Mutating an antibody Fv against the ClpXP protease specificity-enhancing factor

The target was the ClpXP protease specificity-enhancing factor from Betaproteobacteria: MDKKKPYLIKAIYDWCLNENTTPFLTVRLNGKSVVPIQFINEAEITLNISASATNGLSFNENDISFKARFNGIEEYLSIDYIEITAIFSKEDGDGLLFEVNTNNESSKQNSYKNSHLKVIK

The starting binder was an antibody Fv: VH: EVQLVESGGGLVRPGRSLRLSCTVSGFTISKSAMSWVRQAPGKGLEWISFIRQSGDKVTKEYAASVKGRFTISRDDSKNIAYLQMNSLKTEDTAVYYCTRPGYFQIPHKNDYNKDVWGQGTTVTVSS VL: DIQMTQSPSSLSASVGDRVTITCRTSQDIGEYLAWYQQKPGKAPKLLIFDADDLETGVPSRFSGSGSGTVFTLTISSLQPEDFAAYYCQQNFDASLTFGQGTRLEIK

Co-folded model of the target and the binder:
Amino acid sequence: MDKKKPYLIKAIYDWCLNENTTPFLTVRLNGKSVVPIQFINEAEITLNISASATNGLSFNENDISFKARFNGIEEYLSIDYIEITAIFSKEDGDGLLFEVNTNNESSKQNSYKNSHLKVIK
Amino acid sequence: EVQLVESGGGLVRPGRSLRLSCTVSGFTISKSAMSWVRQAPGKGLEWISFIRQSGDKVTKEYAASVKGRFTISRDDSKNIAYLQMNSLKTEDTAVYYCTRPGYFQIPHKNDYNKDVWGQGTTVTVSS
Amino acid sequence: DIQMTQSPSSLSASVGDRVTITCRTSQDIGEYLAWYQQKPGKAPKLLIFDADDLETGVPSRFSGSGSGTVFTLTISSLQPEDFAAYYCQQNFDASLTFGQGTRLEIK
Repeated sequence: MDKKKPYLIKAIYDWCLNENTTPFLTVRLNGKSVVPIQFINEAEITLNISASATNGLSFNENDISFKARFNGIEEYLSIDYIEITAIFSKEDGDGLLFEVNTNNESSKQNSYKNSHLKVIK
Repeated sequence: EVQLVESGGGLVRPGRSLRLSCTVSGFTISKSAMSWVRQAPGKGLEWISFIRQSGDKVTKEYAASVKGRFTISRDDSKNIAYLQMNSLKTEDTAVYYCTRPGYFQIPHKNDYNKDVWGQGTTVTVSS
Repeated sequence: DIQMTQSPSSLSASVGDRVTITCRTSQDIGEYLAWYQQKPGKAPKLLIFDADDLETGVPSRFSGSGSGTVFTLTISSLQPEDFAAYYCQQNFDASLTFGQGTRLEIK
């Protein structure tokens, strides 16, 4: 994992808070993140990680951890930084893309279509 | 096209039982949560029951007004959800909708996250 | 259960008017709030989820706002098809409570 990636993600998150915008996190699931069982078979998911949509959000050494509610039921999530493909403002569509190099045999296509986001390797 | 069609409504006397069916097409019910919502004549919406998608831990939830009397279930092989309603009361008179609720924490990007409702089936509990 | 109180209970308005409906909750629910539209004899239709996110296919004249305990649904320029009942719903806890509804009528 690129050691700058957690710092860059935190920077965009803080930028969203300062601009009063909603931080979205795009995750390509490949077995390192902990998500609710209904999402385990999805290739990619997008999560709202704003303070009003999460509980106990923490930027840890290797993951972002938090609780969120799905149909009124609180679930624990742990998103491994290596699986994060983007962080961006919902309202602006601006932020950062990350190249995920864990399995190139499945797909090269970024499932999030955002032409103004800059790829960080 | 995703469709939900409720059936099994009708006129029943208090204390009797009725089973509603929700026939699903356009998606696989085992991969989705299913819910029932009712609406009494001239009244607002009342959520009554929820069943999570199939897996090792199947969770069912009920509103206090029906807990102990109603049972939500599904038959994944037939792609049908059910609501078994026992010990019916006149207060249970309503249109009953089955729904596939959206997962609101995940933005609606594909078919499994879209909120879908059936057209409803009427249950009348009257002596 | 989380109590959901809508105001007003009913209102009359003309085509082209701007309309605001308020939903108040008995406790902080973050942004776990949805808005539904229901026309007579029809199933409810989701308009807004997560307090301010438009469901696919919903016209942009609909908007939602708020967090915590006070939420609003706004219709910026009323169209003939917007005369309906409107319901908020919390999805913060398993009670999944609806508001009592707001009936919007033609003036």

Binder residues are marked HC for the heavy chain or LC for the light chain, and numbering runs sequentially along each chain. All structures and binding effects here were computed, and none was measured in an experiment.

The site combined hydrophobic side chains with polar and charged ones. In the starting model, the third HC loop lay across target Gln38, Phe39, Glu42, Thr46, Asn48, Phe70 and Asn71, while the second HC loop met target Asn71, Ile73 and Glu75. The light chain reached target Ser52, Ala53, Arg69 and the Asn71–Gly72 turn, and LC Asp52 and Asp53 formed salt bridges with target Lys90. Each mutant was built on the best design so far and compared with it.

Carrying LC Tyr32Asn + LC Phe92Leu, the binder was predicted to bind far more weakly than the starting design. Both aromatic residues had rested against target Arg69. LC Tyr32 had also hydrogen bonded to the backbone of target Ala53 and Arg69, and the backbone of LC Phe92 to Arg69. The mutant could not be placed reliably on the target, so its contacts were unknown. Aromatic rings offer arginine a broad surface to lie on, and losing that may have been costly, but neither mutation could be blamed alone. Both were dropped.

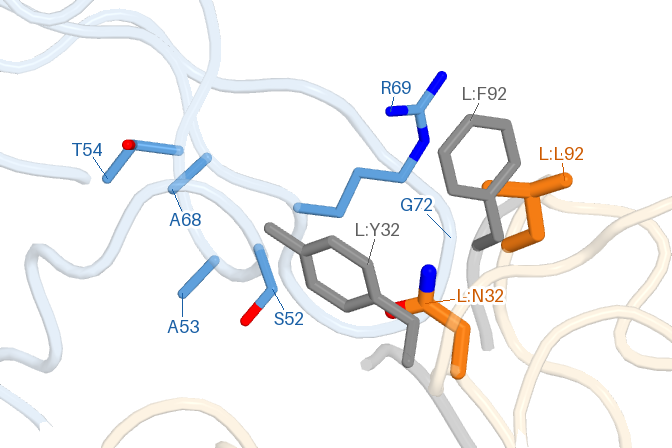
LC Tyr32Asn + LC Phe92Leu are shown near target Ser52, Ala53 and Arg69, with old side chains gray, new ones orange and target residues blue. In every panel, a dashed line is a polar contact in that particular model; the text goes by what most predictions agree on, which may be fewer bonds.

Per the model, HC Arg52Gly + LC Glu31Asp probably lowered affinity by a large margin. HC Arg52 had leaned on target Ile73 and formed a salt bridge with Glu75, while LC Glu31 had hydrogen bonded to target Ser52. Glycine removes a side chain entirely, and aspartate keeps the charge of glutamate with less reach. Either could have mattered, but there was no trustworthy structure of the complex to consult. The starting design was kept.

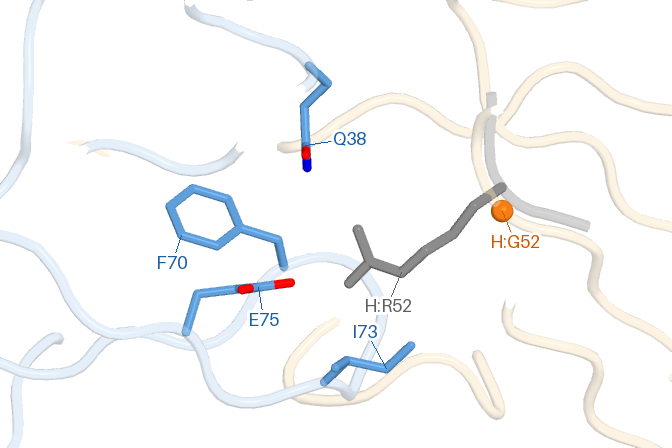
HC Arg52Gly is overlaid on the earlier design's pose, beside target Gln38, Phe70, Ile73 and Glu75.

All told, the HC Lys109His mutant was predicted to bind more weakly. Neither residue at this position in the third HC loop held a consistent contact with the target, and the only change elsewhere was a new hydrogen bond from LC Glu31 to target Ser50. The contacts did not explain the loss, and lysine stayed.

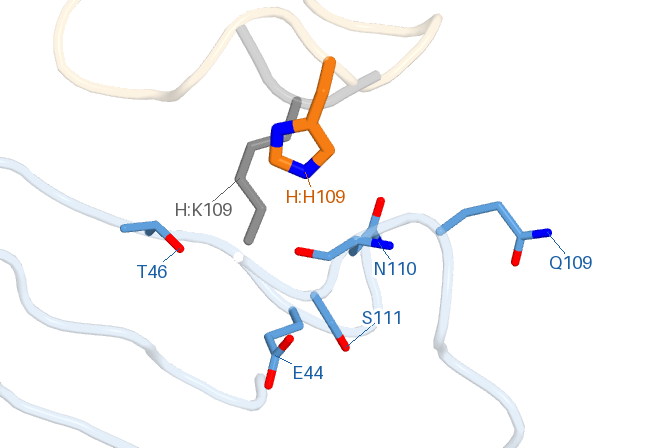
HC Lys109His is shown with target Glu44 and Thr46.

The next mutation was LC Leu96His, and the computed verdict was that it stabilized binding. Leucine in the third LC loop had simply touched target Asn71. Histidine kept that contact and added a hydrogen bond to the Asn71 backbone. Elsewhere, HC Thr59 met target Ile73, and LC Tyr32 lost its bond to target Ala53. Turns often leave backbone groups exposed, so a polar ring probably suited this spot better than a hydrocarbon side chain. This mutant became the best design so far.

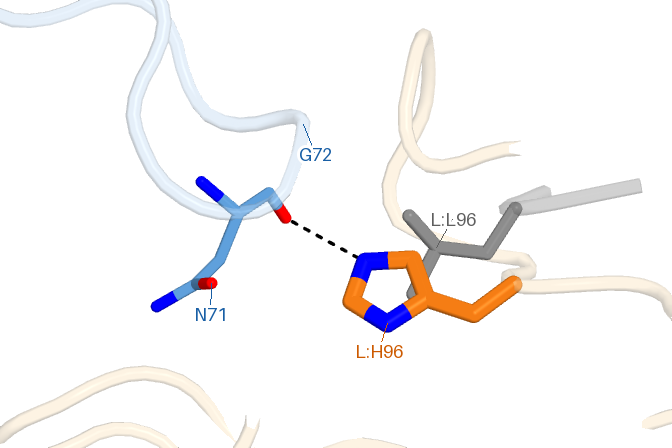
LC Leu96His is shown beside target Asn71 and Gly72.

With HC Pro107Met + HC Tyr112Gln added, the binder improved in predicted binding. Like proline, HC Met107 lay against target Phe24 and Thr46, but it also made a backbone-to-backbone hydrogen bond with Thr46. Proline lacks an amide hydrogen and restricts the backbone, so replacing it may have let the loop pair with this target strand. HC Tyr112 had covered target Phe39 and Glu42, whereas glutamine only grazed Glu42. Nearby, HC Ile106 reached target Ile45, and HC Asn110 hydrogen bonded to target Glu42. The credit could not be divided between the mutations, and both were carried forward.

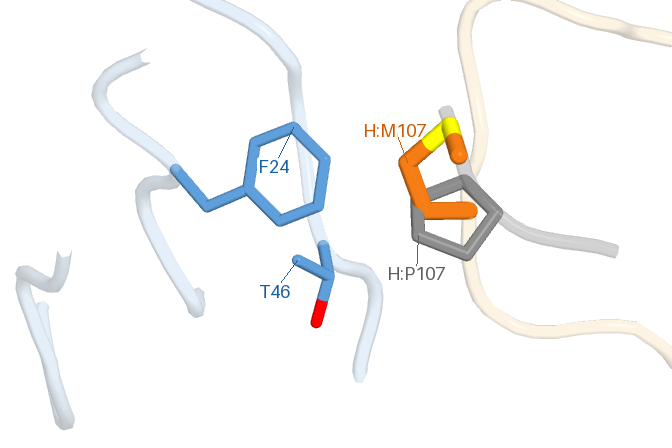
HC Pro107Met is shown with target Phe24 and Thr46.

According to the model, HC Arg52Leu probably did not alter affinity. In the best design so far, the arginine touched target Ile73, formed a salt bridge with Glu75 and hydrogen bonded to the Phe70 backbone. Leucine kept only the Ile73 contact, and HC Ile106 drew away from target Ile45. The salt bridge apparently brought little net benefit, as can happen when charged groups must give up water to pair. The mutation was not adopted.

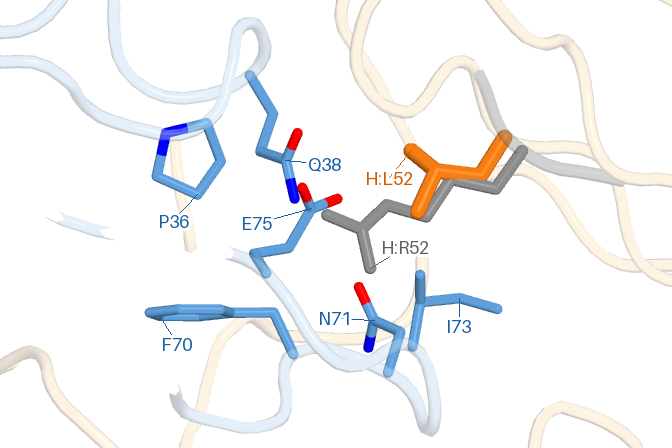
HC Arg52Leu is shown among target Phe70, Asn71, Ile73 and Glu75.

On balance, the HC Arg52Gln mutant was expected to bind no differently. Glutamine lost the salt bridge, kept the bond to the target Phe70 backbone and added one to Asn71. HC Ile106 again left target Ile45. Arginine, leucine and glutamine all touched target Ile73, which suggested that covering it mattered more than charge. Arginine was retained.

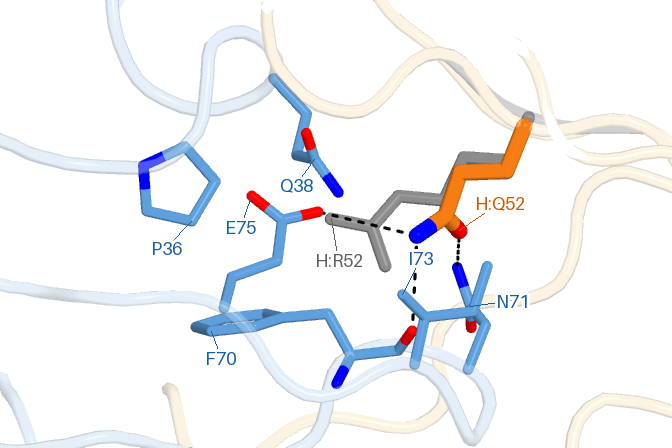
HC Arg52Gln is shown among target Phe70, Asn71, Ile73 and Glu75.

For HC Gln112Asp, the computed verdict was neutral. Glutamine had only brushed target Glu42, and aspartate placed a negative charge near that acidic side chain. Like charges repel, but Glu42 sits in a loop and may have had room to adjust or water to screen it. Glutamine stayed.

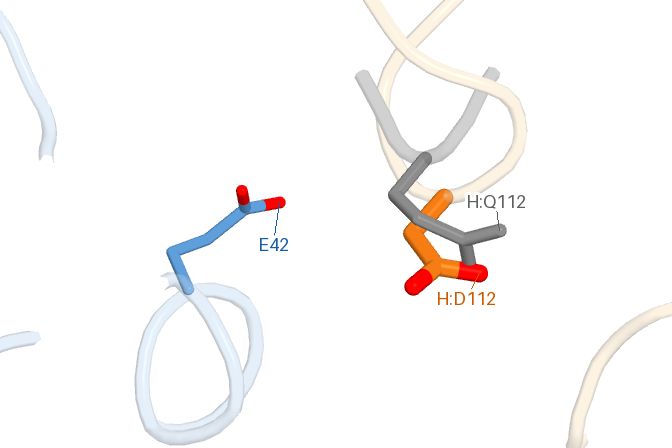
HC Gln112Asp is shown beside target Glu42.

Carrying HC Tyr103Gln, the binder was predicted to bind better than the best design so far. Tyrosine had spanned target Gln38, Phe39 and Asn71, while glutamine touched only Gln38. The gains appeared further along the third HC loop. HC Gln105 formed both backbone-to-backbone and side-chain hydrogen bonds with target Asn48, and HC Met107 reached target Phe88, although HC Ile106 lost target Ile45. Removing the bulky ring plausibly let neighbouring residues settle against the target's strands, so a residue that touched less could still improve the whole loop. The mutation was carried forward.

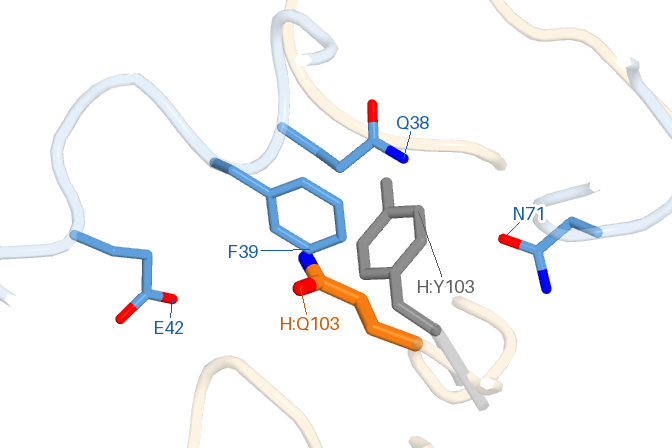
HC Tyr103Gln is shown with target Gln38, Phe39, Glu42 and Asn71.

Per the model, HC Ser54Arg + LC Tyr32Asp probably lowered affinity. At HC position 54, a hydrogen bond to target Glu75 became a salt bridge. At LC position 32, the ring lying against target Arg69 gave way to an aspartate that scarcely reached it. Among other shifts, HC Arg52 lost its bond to the target Phe70 backbone, HC Lys31 left target Ile37, and a bond from HC Gln105 moved from the side chain of target Asn48 to its backbone. The charges looked complementary, but may not have repaid these losses. This mutant alone could not separate the mutations, and neither was kept.

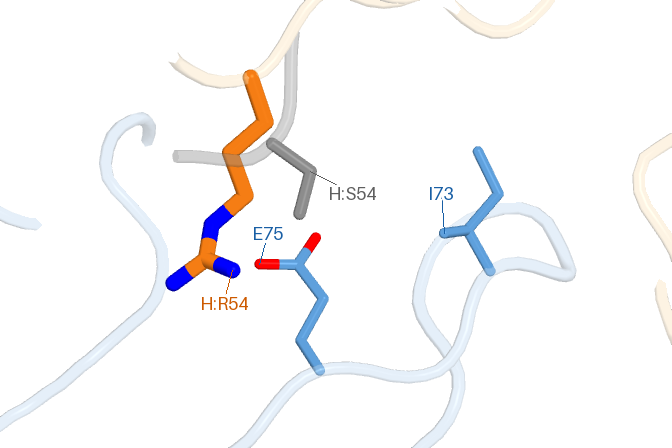
HC Ser54Arg is shown beside target Ile73 and Glu75.

Overall, the HC Phe50Val mutant bound more weakly in the prediction. Phenylalanine had reached from the second HC loop to target Asn71 and Ile73. Valine made no lasting contact, and HC Thr59 also lost touch with Ile73. A new bond from HC Arg52 to the target Asn71 backbone evidently did not compensate. Valine is hydrophobic too, but was probably too short to fill the space, so phenylalanine stayed.

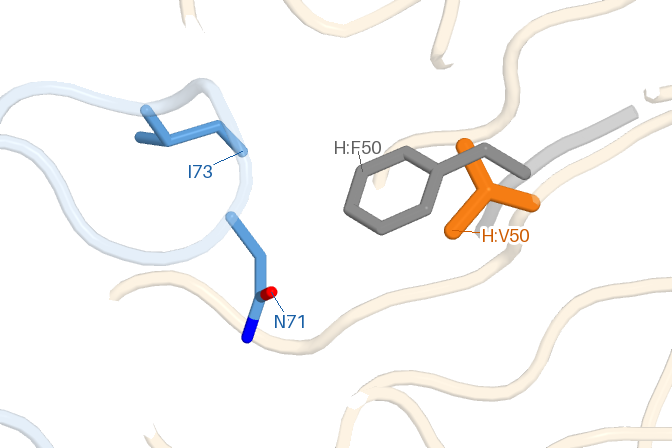
HC Phe50Val is shown with target Asn71 and Ile73.

LC Tyr32Asp was then tried alone, and the computed verdict was destabilizing for binding. This time aspartate did form a salt bridge with target Arg69, in place of the ring's contact. However, LC Asp52 lost its salt bridge with target Lys90, and LC Glu31 and HC Gln105 lost bonds to the side chain of target Asn48, although Gln105 gained others to the target backbone. Every mutant lacking this tyrosine had fared worse, and this one isolated the position. The likely lesson was that an aromatic surface served better here than an opposite charge. Tyrosine was retained.

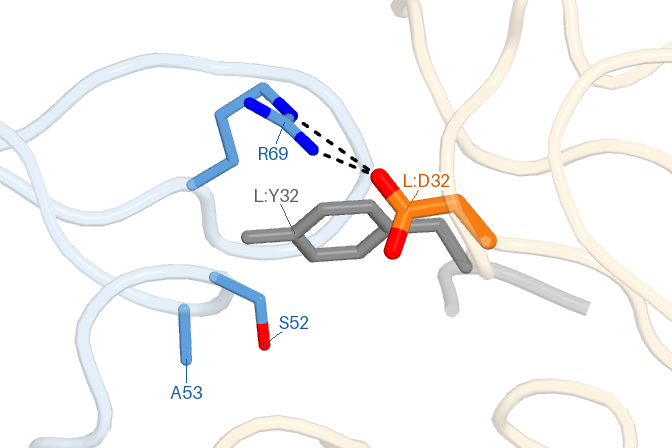
LC Tyr32Asp is shown near target Ser52, Ala53 and Arg69.

Carrying LC Asp93Lys, the binder was essentially unchanged in predicted binding. Aspartate in the third LC loop had skimmed target Arg69, Asn71 and Gly72, and lysine skimmed only Asn71 and Gly72. Tolerance of a full charge reversal suggested that this side chain contributed little to the interface. The mutation was set aside.

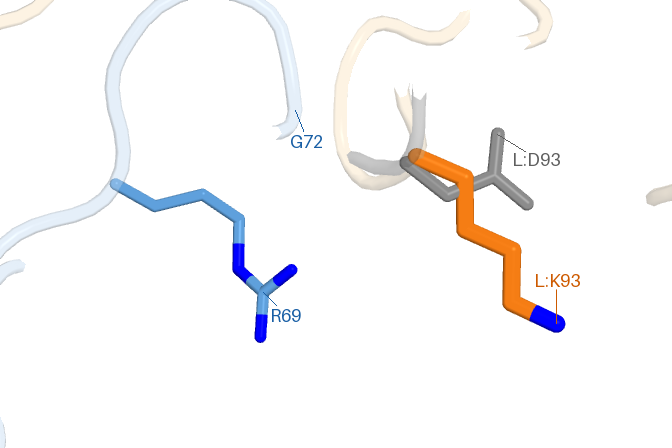
LC Asp93Lys is shown with target Arg69 and Gly72.

By the model's estimate, LC Gly30Asn + LC Phe92Trp probably left affinity where it was. Glycine had made no regular contact, whereas asparagine touched target Ser52 and hydrogen bonded to its backbone. Neighbouring LC Glu31 lost its own bond to Ser52, so this may have been an even exchange. Tryptophan preserved both the packing and the backbone hydrogen bond that phenylalanine had made with target Arg69, and HC Ile106 reached target Leu47. Neither mutation was adopted.

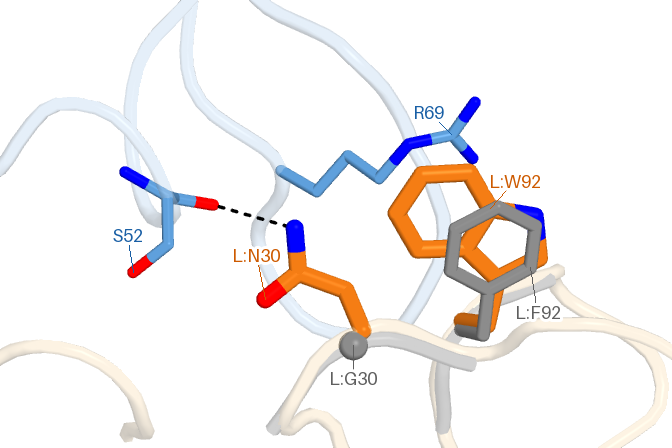
LC Gly30Asn + LC Phe92Trp are shown beside target Ser52 and Arg69.

All told, the LC Asp93Glu mutant was predicted to bind no differently. The longer acid stayed in marginal contact with target Asn71 and Gly72 and no longer grazed Arg69, while HC Ile106 again met target Leu47. As with lysine, the result fitted a permissive position at the edge of the site. Aspartate stayed.

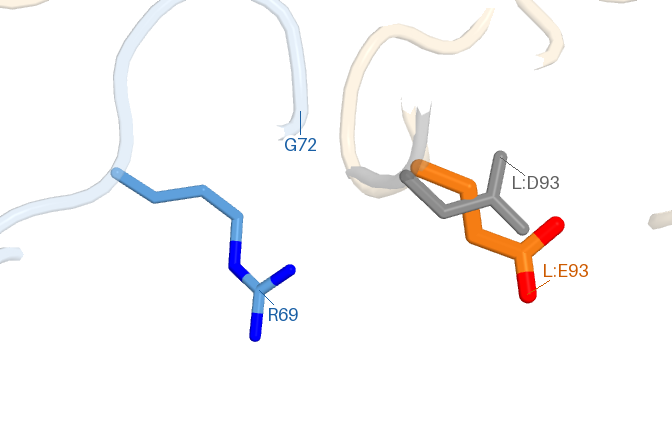
LC Asp93Glu is shown with target Arg69 and Gly72.

For HC Asn110Tyr, the computed verdict was strongly destabilizing for binding. Asparagine had only brushed target Glu42, and tyrosine made similarly faint contact with Glu42, Glu44 and Ile45. The larger changes lay elsewhere. HC Gln105 lost its backbone and side-chain bonds with target Asn48, and HC Lys31 left target Ile37, although HC Ile106 gained contact with target Phe70 and HC Gln112 bonded to target Glu42. The large ring may have reshaped the third HC loop, undoing the Asn48 pairing that had accompanied HC Tyr103Gln. The mutation was dropped.

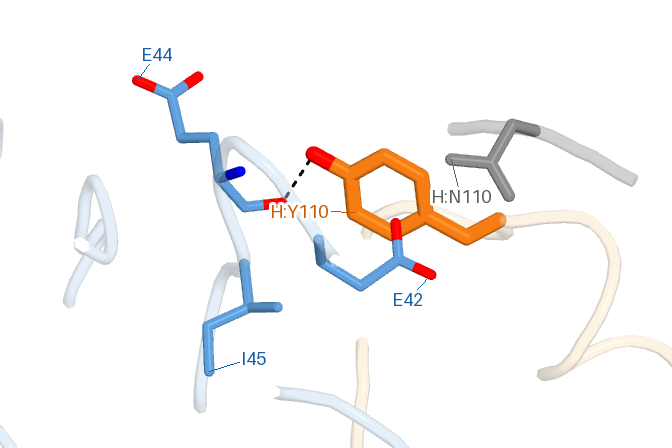
HC Asn110Tyr is shown near target Glu42, Glu44 and Ile45.

With HC Ser32Ala + LC Phe92Trp, predicted binding was about the same as for the best design so far. Neither serine nor alanine in the first HC loop engaged the target consistently. Tryptophan again reproduced the contacts of phenylalanine with target Arg69, which suggested that either ring could serve. The pair was not carried forward.

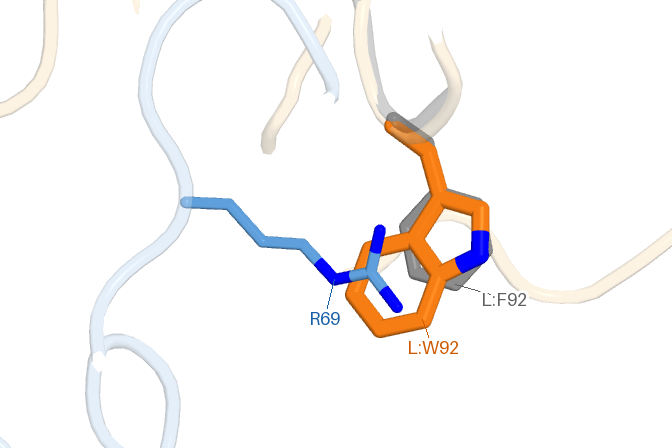
LC Phe92Trp is shown beside target Arg69.

The best design overall carried HC Tyr103Gln + HC Pro107Met + HC Tyr112Gln + LC Leu96His. It was predicted to bind far better than the starting design, and its interface was modelled with confidence.

Its sequence was: VH: EVQLVESGGGLVRPGRSLRLSCTVSGFTISKSAMSWVRQAPGKGLEWISFIRQSGDKVTKEYAASVKGRFTISRDDSKNIAYLQMNSLKTEDTAVYYCTRPGQFQIMHKNDQNKDVWGQGTTVTVSS VL: DIQMTQSPSSLSASVGDRVTITCRTSQDIGEYLAWYQQKPGKAPKLLIFDADDLETGVPSRFSGSGSGTVFTLTISSLQPEDFAAYYCQQNFDASHTFGQGTRLEIK

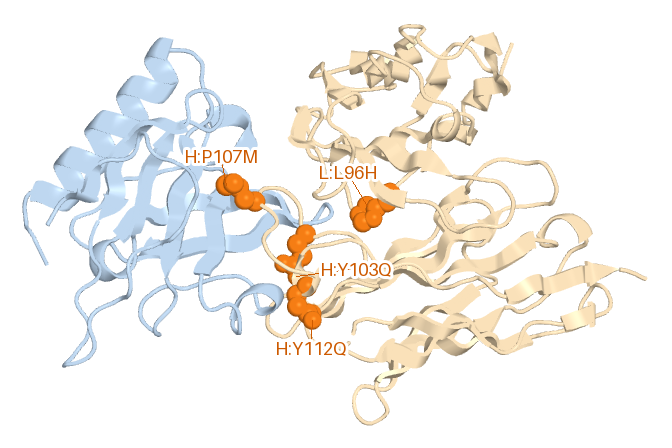
The whole final complex is shown with the target pale blue, the binder pale orange and the side chains that differ from the start as orange spheres.

Against this target, the predictions favored a third HC loop that paired backbone to backbone with a target strand, through HC Gln105 at target Asn48 and HC Met107 at target Thr46. The flexible, hydrophobic methionine also covered target Phe24 and Phe88, though it was introduced only together with HC Gln112. Glutamine was preferred to tyrosine at HC position 103, and asparagine to tyrosine at HC position 110, probably because they let the loop settle. HC Lys109, which finally paired with target Glu44, was preferred to histidine.

Around the target's Arg69 to Ile73 segment, the predictions favored rings: LC Tyr32 and phenylalanine or tryptophan at LC position 92 against Arg69, HC Phe50 over Asn71 and Ile73, and LC His96 hydrogen bonding to the Asn71 backbone. HC position 52 accepted arginine, leucine or glutamine, all of which reached target Ile73, and LC position 93 and HC position 112 tolerated changes of charge. LC Asp52 and Asp53 paired with target Lys90 but were never mutated. The changes to avoid, on these predictions, were shrinking HC Phe50, trading the LC Tyr32 ring for a negative charge, and placing bulky rings where they could disturb the third HC loop's pairing with target Asn48.